User: The target is a bacterial HPt domain-containing protein.

Target sequence: MTQSGYTVTVAKDLADLIPSFMSNRRKELETLRTALAASDFEELRRLGHRMKGAGSSYGFDLVSTIGKTIEDAAKASDAATIGSNLDTYEDYLAKVEIVYE

Starting nanobody: QLQLVESGGGLVQAGGSLRLSCTASGRSFAMGWFRQGPGKEREFVASIDYSGSSTYYADSVKGRFTISRDNAKNTLYLQMNSLKSEDTAVYYCAKSDDVIYDSLEYWIEGSTVWGKGTRVTVSS

The two are predicted to dock like this:
Amino acid sequence: MTQSGYTVTVAKDLADLIPSFMSNRRKELETLRTALAASDFEELRRLGHRMKGAGSSYGFDLVSTIGKTIEDAAKASDAATIGSNLDTYEDYLAKVEIVYE
Amino acid sequence: QLQLVESGGGLVQAGGSLRLSCTASGRSFAMGWFRQGPGKEREFVASIDYSGSSTYYADSVKGRFTISRDNAKNTLYLQMNSLKSEDTAVYYCAKSDDVIYDSLEYWIEGSTVWGKGTRVTVSS
Repeated sequence: MTQSGYTVTVAKDLADLIPSFMSNRRKELETLRTALAASDFEELRRLGHRMKGAGSSYGFDLVSTIGKTIEDAAKASDAATIGSNLDTYEDYLAKVEIVYE
Repeated sequence: QLQLVESGGGLVQAGGSLRLSCTASGRSFAMGWFRQGPGKEREFVASIDYSGSSTYYADSVKGRFTISRDNAKNTLYLQMNSLKSEDTAVYYCAKSDDVIYDSLEYWIEGSTVWGKGTRVTVSS
């Protein structure tokens, strides 16, 4: 199963918060792309650090992994690594399916 | 009307304990405590995710303060032990419908709702 889907399990109690959470992730992606276009690596580092909280706390593990990679790449001014990770993030947000338990 | 209501503040002797409570009108992913001392900027104290499995503490309170939440009551707690004069501040409850954060700057940029605060005064 090489890219057919992403599945995240979220507590049923949080279901009514998920649309806002996902909207925030899409706005975050836009902000990241704007910062990258401006070569604003301090902003990219800051946003990458913030993204790390999503995965371990709420089951969005790939977001945490991407956030860590962007944070480290921003410290190294590595625009290419950031760019490829933003592409992965966009694909993830477009494909992720949420299961409530 | 969405709101956060803090309680439990007061005057306490150094070395003493207080427990702060914050009741929210709705659920949130993250909740946290912040404080503002006299003449100082508001600073992060502690935060907790929805399940309680992830918690963060400022270094200045680590080992003395404990954050917890009761999701059935939409209530956030801060147990403050071994209080020092430096802990004198107005304590603010916060909630967010976004990811958990470990500093004030990250909380301001989310959909953060703040309480009006409860005053804690630690006397020597």

All structures and binding effects here are computed, not measured.

The first trial is V99F/I100P/S103D. Binder V99 touches target F21, G53 and A54, I100 touches target G53, and S103 has no steady partner. What happens?

Model: The modelled interaction gets much stronger, and all three substitutions are carried forward. F99 reaches target F21, R25, A54, S57, Y58, F60 and V63, while P100 rests against target S57 and Y58. D103 stays free. The phenyl ring probably fills a pocket too large for valine, and proline may stiffen the loop, but their contributions are not separated.

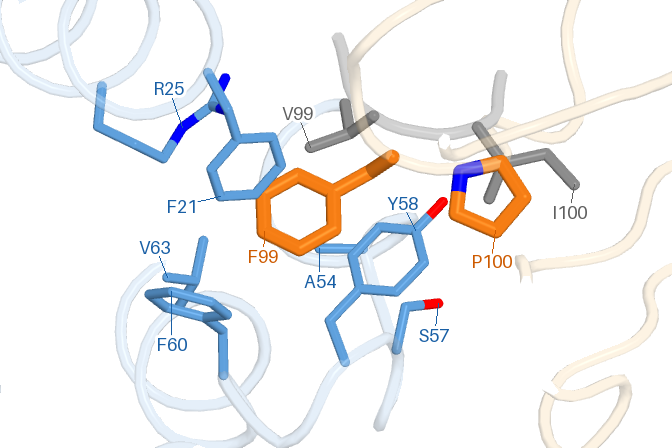
V99F/I100P near target F21, R25 and Y58, with old side chains gray, new ones orange and target residues blue. Only one of the repeated predictions is pictured each time, with dashes for its possible hydrogen bonds; a bond that most other predictions lack is treated as absent in the text.

User: What about S54Y/D97L/F99L? Binder S54 grazes target S57, D97 grazes target L17, F21 and N24, and F99 occupies that pocket.

Model: The modelled interaction is much weaker, so the variant is dropped. Y54 meets target S56 and S57, and L97 meets target L17 and S20, but L99 no longer reaches target A54, F60 or V63. Poorer filling of the pocket may outweigh the added contacts.

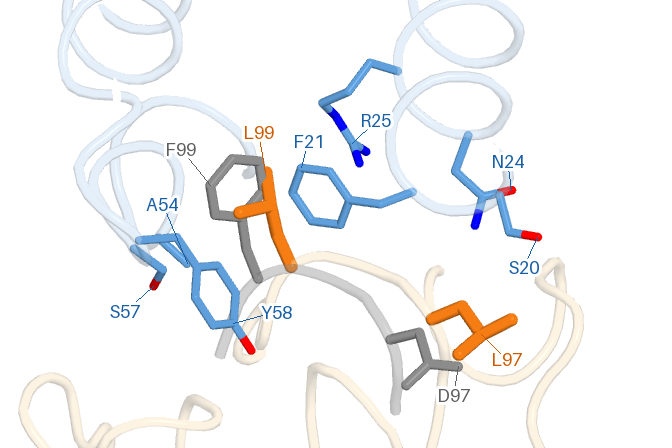
F99L/D97L beside target S20, F21, N24 and Y58.

User: How does A30V/D98M/Y101T fare? The backbones of binder A30 and D98 hydrogen-bond to target Y58, D98 forms a salt bridge with target R25, and Y101 lies against target R50.

Model: It gives a much weaker modelled interaction and is set aside. The binder cannot be placed reliably, so its new contacts are unknown. Methionine cannot make the salt bridge and threonine lacks tyrosine's broad face, and either loss could matter.

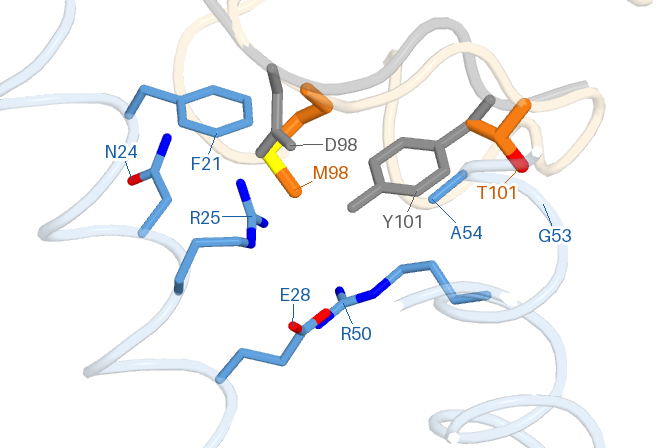
D98M/Y101T laid onto the earlier design's pose, near target R25, E28 and R50.

User: Next is F29M/S54G. Binder F29 sits among target L14, L17, I18, F21 and Y58, and S54 skims target S57. What is the result?

Model: The modelled interaction gets stronger, making this the best design so far. M29 keeps the same partners except target I18, and G54 has no steady contact. The backbone of binder Y50 gains a hydrogen bond to target Y58. Flexible methionine may suit the hydrophobic patch, or glycine may let its loop settle better.

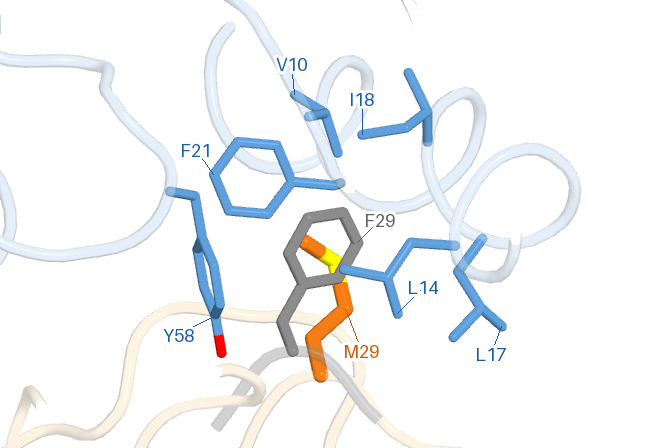
F29M among target L14, L17, I18, F21 and Y58.

User: And M29F/D49G/P100I? Binder M29 covers that patch, D49 hydrogen-bonds to target S57 and touches target Y58, and P100 rests on target S57.

Model: This weakens the modelled interaction greatly and is not kept. F29 regains target I18, but G49 and I100 only brush the target, and binder Y50, Y56 and D97 lose hydrogen bonds. Removing aspartate and proline together probably loosens the fit around the target loop carrying S57 and Y58.

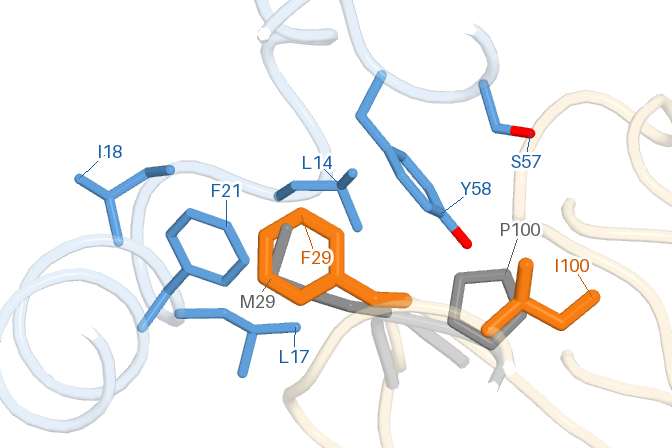
M29F/P100I with target L14, F21, S57 and Y58.

User: What does M29F/D97G do? Binder M29 is on the hydrophobic patch, while D97 touches target S20 and bonds through its backbone to target N24.

Model: The modelled interaction gets weaker, so M29 and D97 stay. F29 again adds target I18, but G97 hardly meets target F21 and N24, and binder D98 stops packing against N24. Glycine may leave this stretch too mobile to sit well along the target helix.

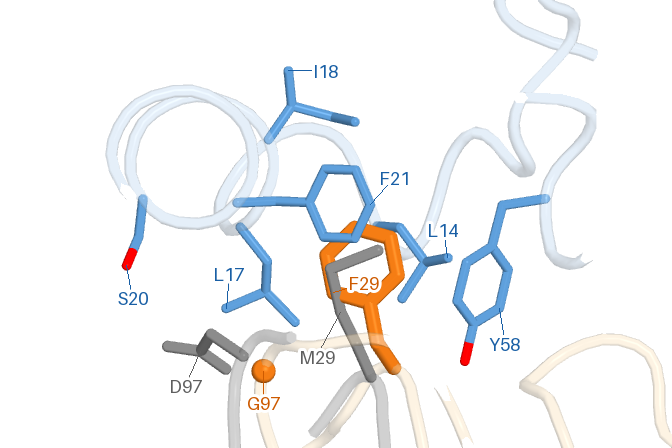
M29F/D97G near target L17, I18, S20 and F21.

User: What about R27S/M29W/Y50E? Besides M29 on its patch, binder R27 bonds to target D13's backbone and pairs with target D16. Binder Y50 touches target A11, D13, L14 and Y58, hydrogen-bonding to D13 and Y58.

Model: A much weaker modelled interaction rules it out. No trustworthy arrangement of the complex emerges, so explanations are tentative. Tryptophan may be too bulky, and removing arginine while adding glutamate could create repulsion near target D13 and D16.

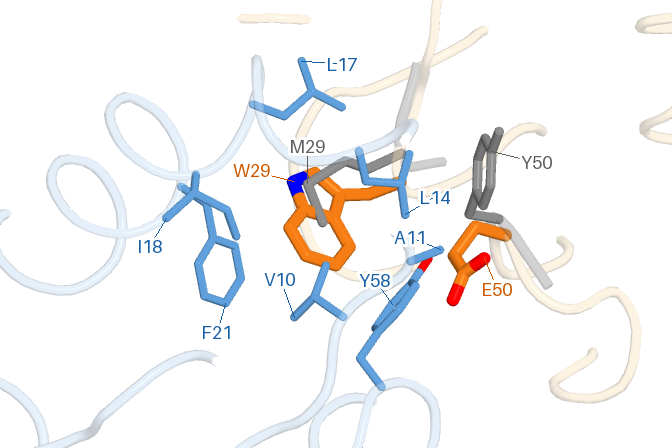
M29W/Y50E with target A11, L14, F21 and Y58.

User: How about D49G/Y56I/D98L? Binder D49 hydrogen-bonds to target S57, Y56 to target G53's backbone, and D98 to target N24 while pairing with target R25.

Model: The modelled interaction becomes far weaker, and the best design so far stands. The binder's position is too uncertain to read contacts from. None of the new side chains can make those polar bonds, which plausibly accounts for the loss.

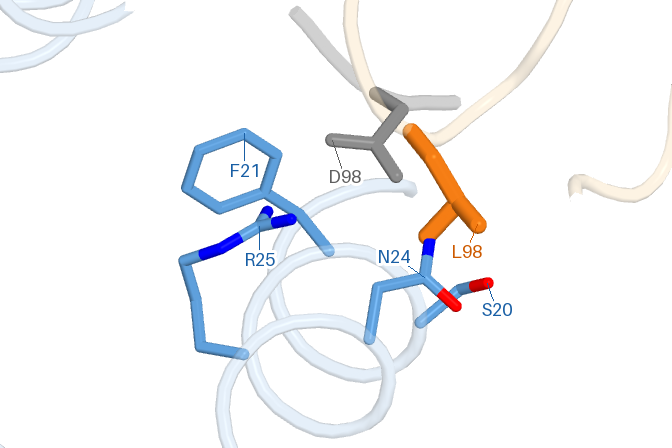
D98L laid onto the earlier design's pose, beside target N24 and R25.

User: Next comes D97Y/E109L. Binder D97 contacts target S20 and N24, and E109 forms salt bridges with target R46 and R50. What changes?

Model: The modelled interaction weakens, and neither substitution is kept. Y97 retains those contacts and adds target L17, whereas L109 only skims target R46. Lost charge pairing is a likely cause, although binder Y50, Y56 and D98 also give up hydrogen bonds.

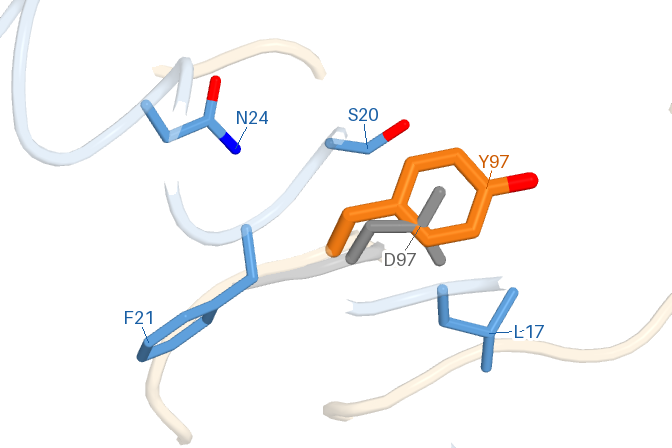
D97Y beside target L17, S20, F21 and N24.

User: And F99M/P100Y? Binder F99 sits in the pocket by target F21, A54 and V63, with P100 against target S57.

Model: The pair is dropped, as the modelled interaction is much weaker. M99 makes only glancing contacts, and Y100 lies against target R50 instead of S57. This suggests that the loop shifts out of place without the phenyl ring and rigid proline.

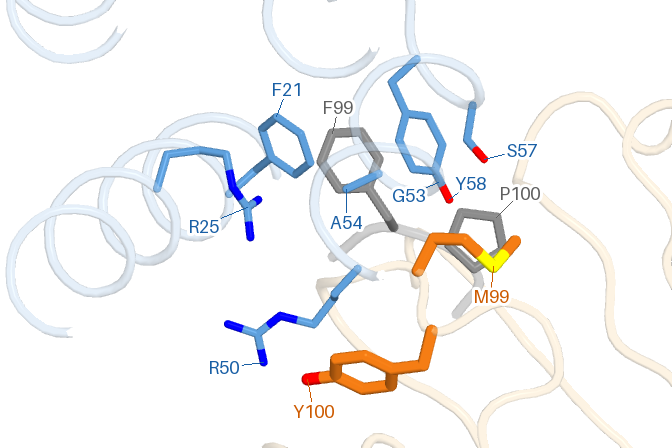
F99M/P100Y near target F21, R50, S57 and Y58.

User: What follows from M29Y/E105W? Binder M29 touches target L14, L17, F21 and Y58, and E105 forms a salt bridge with target R46.

Model: The modelled interaction weakens sharply, so both are discarded. Y29 picks up target S57 but loses target L17 and its backbone bond to target Y58, while W105 finds no steady partner. A hydroxyl may fit poorly in the hydrophobic patch, and the missing salt bridge may add to the cost.

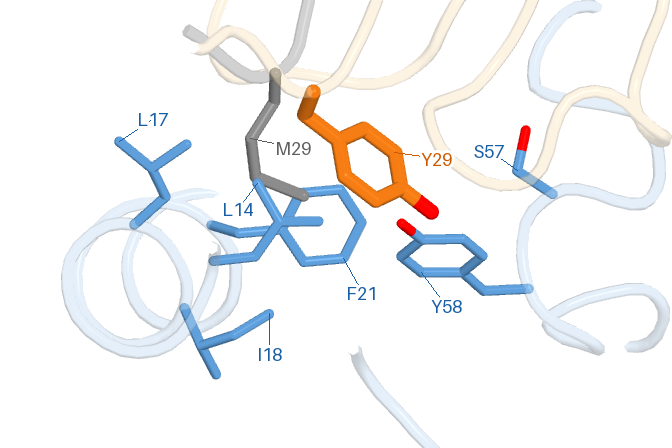
M29Y among target L14, L17, S57 and Y58.

User: What about M29F/Y106S? Binder M29 has those same partners, and Y106 lies against target R46 and R50.

Model: The modelled interaction is stronger, and this becomes the best design so far. F29 adds target I18, S106 touches and hydrogen-bonds to target R50, and binder F99 regains target F60. Since M29F also appears in variants that fare worse, its effect alone is unclear. A small polar side chain may suit the arginine better than a bulky ring, but Y106S is not tested separately.

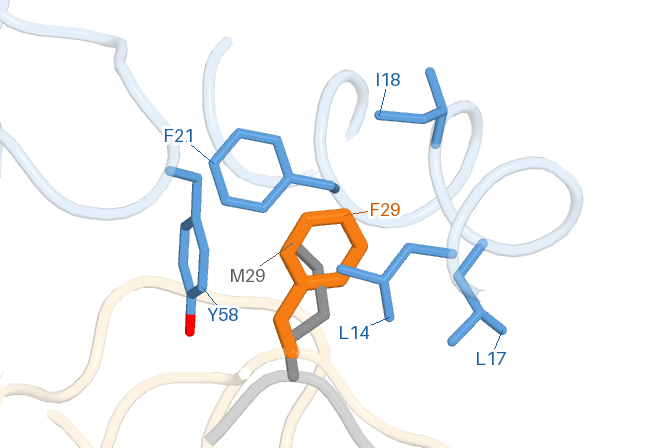
M29F among target L14, L17, I18, F21 and Y58.

User: How does D49F/Y101N do? Binder D49 touches target Y58, while Y101 hydrogen-bonds to target E28 and rests on target R50 and A54.

Model: It makes the modelled interaction much weaker and is left behind. F49 touches target A54, S57 and Y58, and N101 trades tyrosine's contacts for a bond to target H49's backbone. Asparagine is probably too short to do tyrosine's job, and the bulk of F49 may displace the binder.

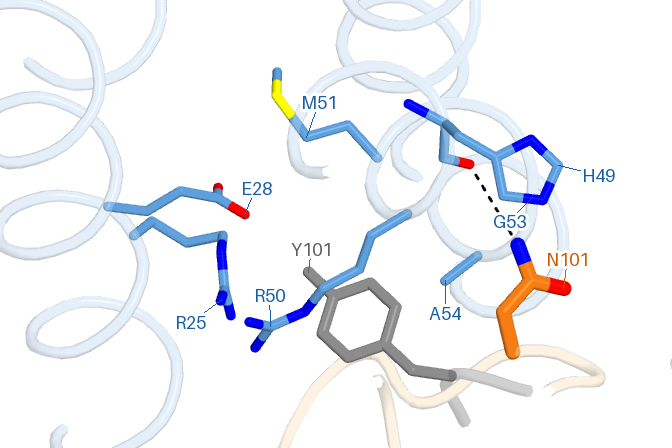
Y101N near target E28, H49, R50 and A54.

User: And Y50F/Y101D? Binder Y50 hydrogen-bonds to target D13 and touches target A11, L14 and Y58, while Y101 spans target E28, R50 and A54.

Model: The modelled interaction is far weaker, so both tyrosines stay. The prediction offers no dependable placement to inspect. F50 lacks the hydroxyl for bonding to target D13, and D101 could be repelled by target E28, but the blame cannot be apportioned.

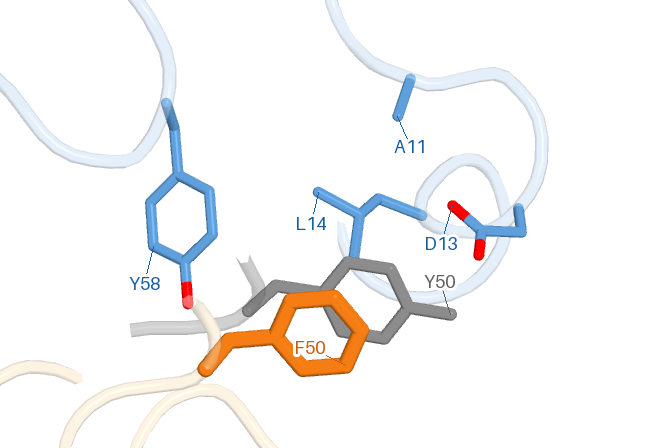
Y50F beside target A11, D13, L14 and Y58.

User: What happens with F99D/E105S? Binder F99 fills its pocket, and E105 pairs with target R46 while lying near the like-charged target E43.

Model: The result is a much weaker modelled interaction, and the variant is dropped. D99 forms a salt bridge with target R25 but otherwise touches only target A54, and S105 has no steady contact. The new charge pair seems a poor exchange for aromatic packing and the bridge to target R46.

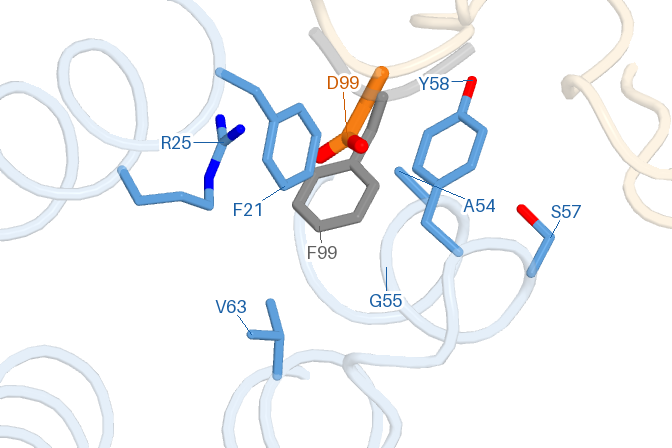
F99D with target F21, R25, A54 and Y58.

User: What about S106Q/E109Q? Binder S106 hydrogen-bonds to target R50, and E109 bridges target R46 and R50, close to target E43.

Model: The modelled interaction gets weaker, and neither substitution is adopted. Q106 preserves the bond to target R50, but Q109 has no lasting contact. Losing the negative charge probably costs more than any relief near target E43, even though binder D103 now pairs with target R50.

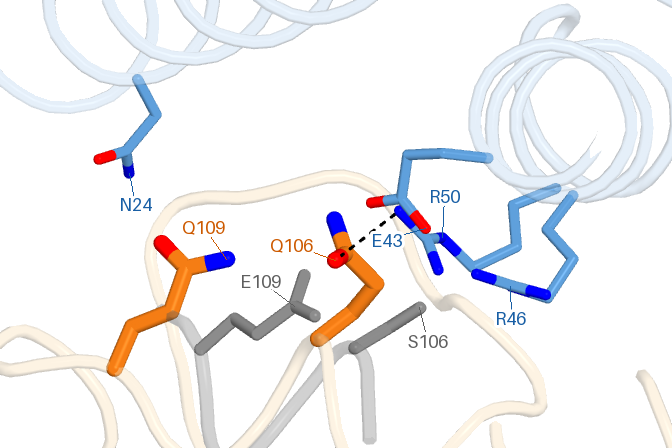
S106Q/E109Q near target E43, R46 and R50.

User: Which design is best overall?

Model: It carries S54G/V99F/I100P/S103D/Y106S, with position 29 back to phenylalanine. Its modelled interaction is much stronger than the starting nanobody's, and its interface is predicted with confidence.

Final sequence: QLQLVESGGGLVQAGGSLRLSCTASGRSFAMGWFRQGPGKEREFVASIDYSGSGTYYADSVKGRFTISRDNAKNTLYLQMNSLKSEDTAVYYCAKSDDFPYDDLESWIEGSTVWGKGTRVTVSS

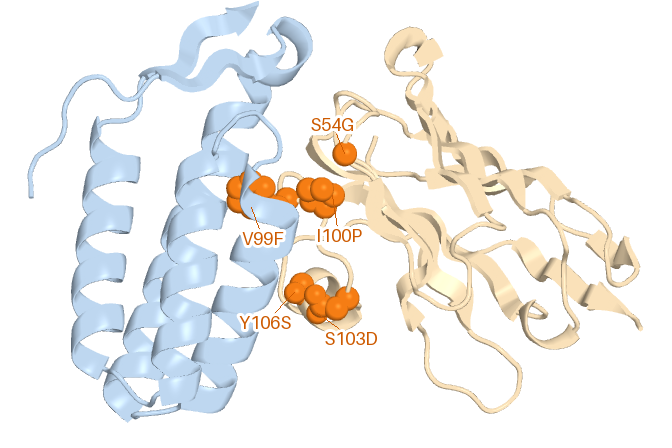
The whole final complex, with the target pale blue, the binder pale orange and side chains that differ from the start as orange spheres.

User: What does this target want from a binder?

Model: The predictions favor two hydrophobic anchors around target F21 and Y58. One is phenylalanine at binder position 99, reaching toward target F60 and V63, with proline beside it at 100. The other is phenylalanine or methionine at binder position 29, against target L14 and L17.

Around these, they favor binder tyrosines at 50, 56 and 101, hydrogen-bonding to target D13, the G53 backbone and E28 respectively. Acidic side chains suit the target's arginines, with binder D98 facing R25, E105 facing R46, and E109 facing R46 and R50. The preferred design also keeps aspartates at 49 and 97, with glycine at 54 and serine at 106.

The predictions argue against replacing the ring at binder position 99 with an aliphatic or charged side chain, putting tyrosine or tryptophan at 29, neutralizing the acidic contacts, or placing acids at 50 and 101. Because every trial combines substitutions, these preferences are inferences from the combinations.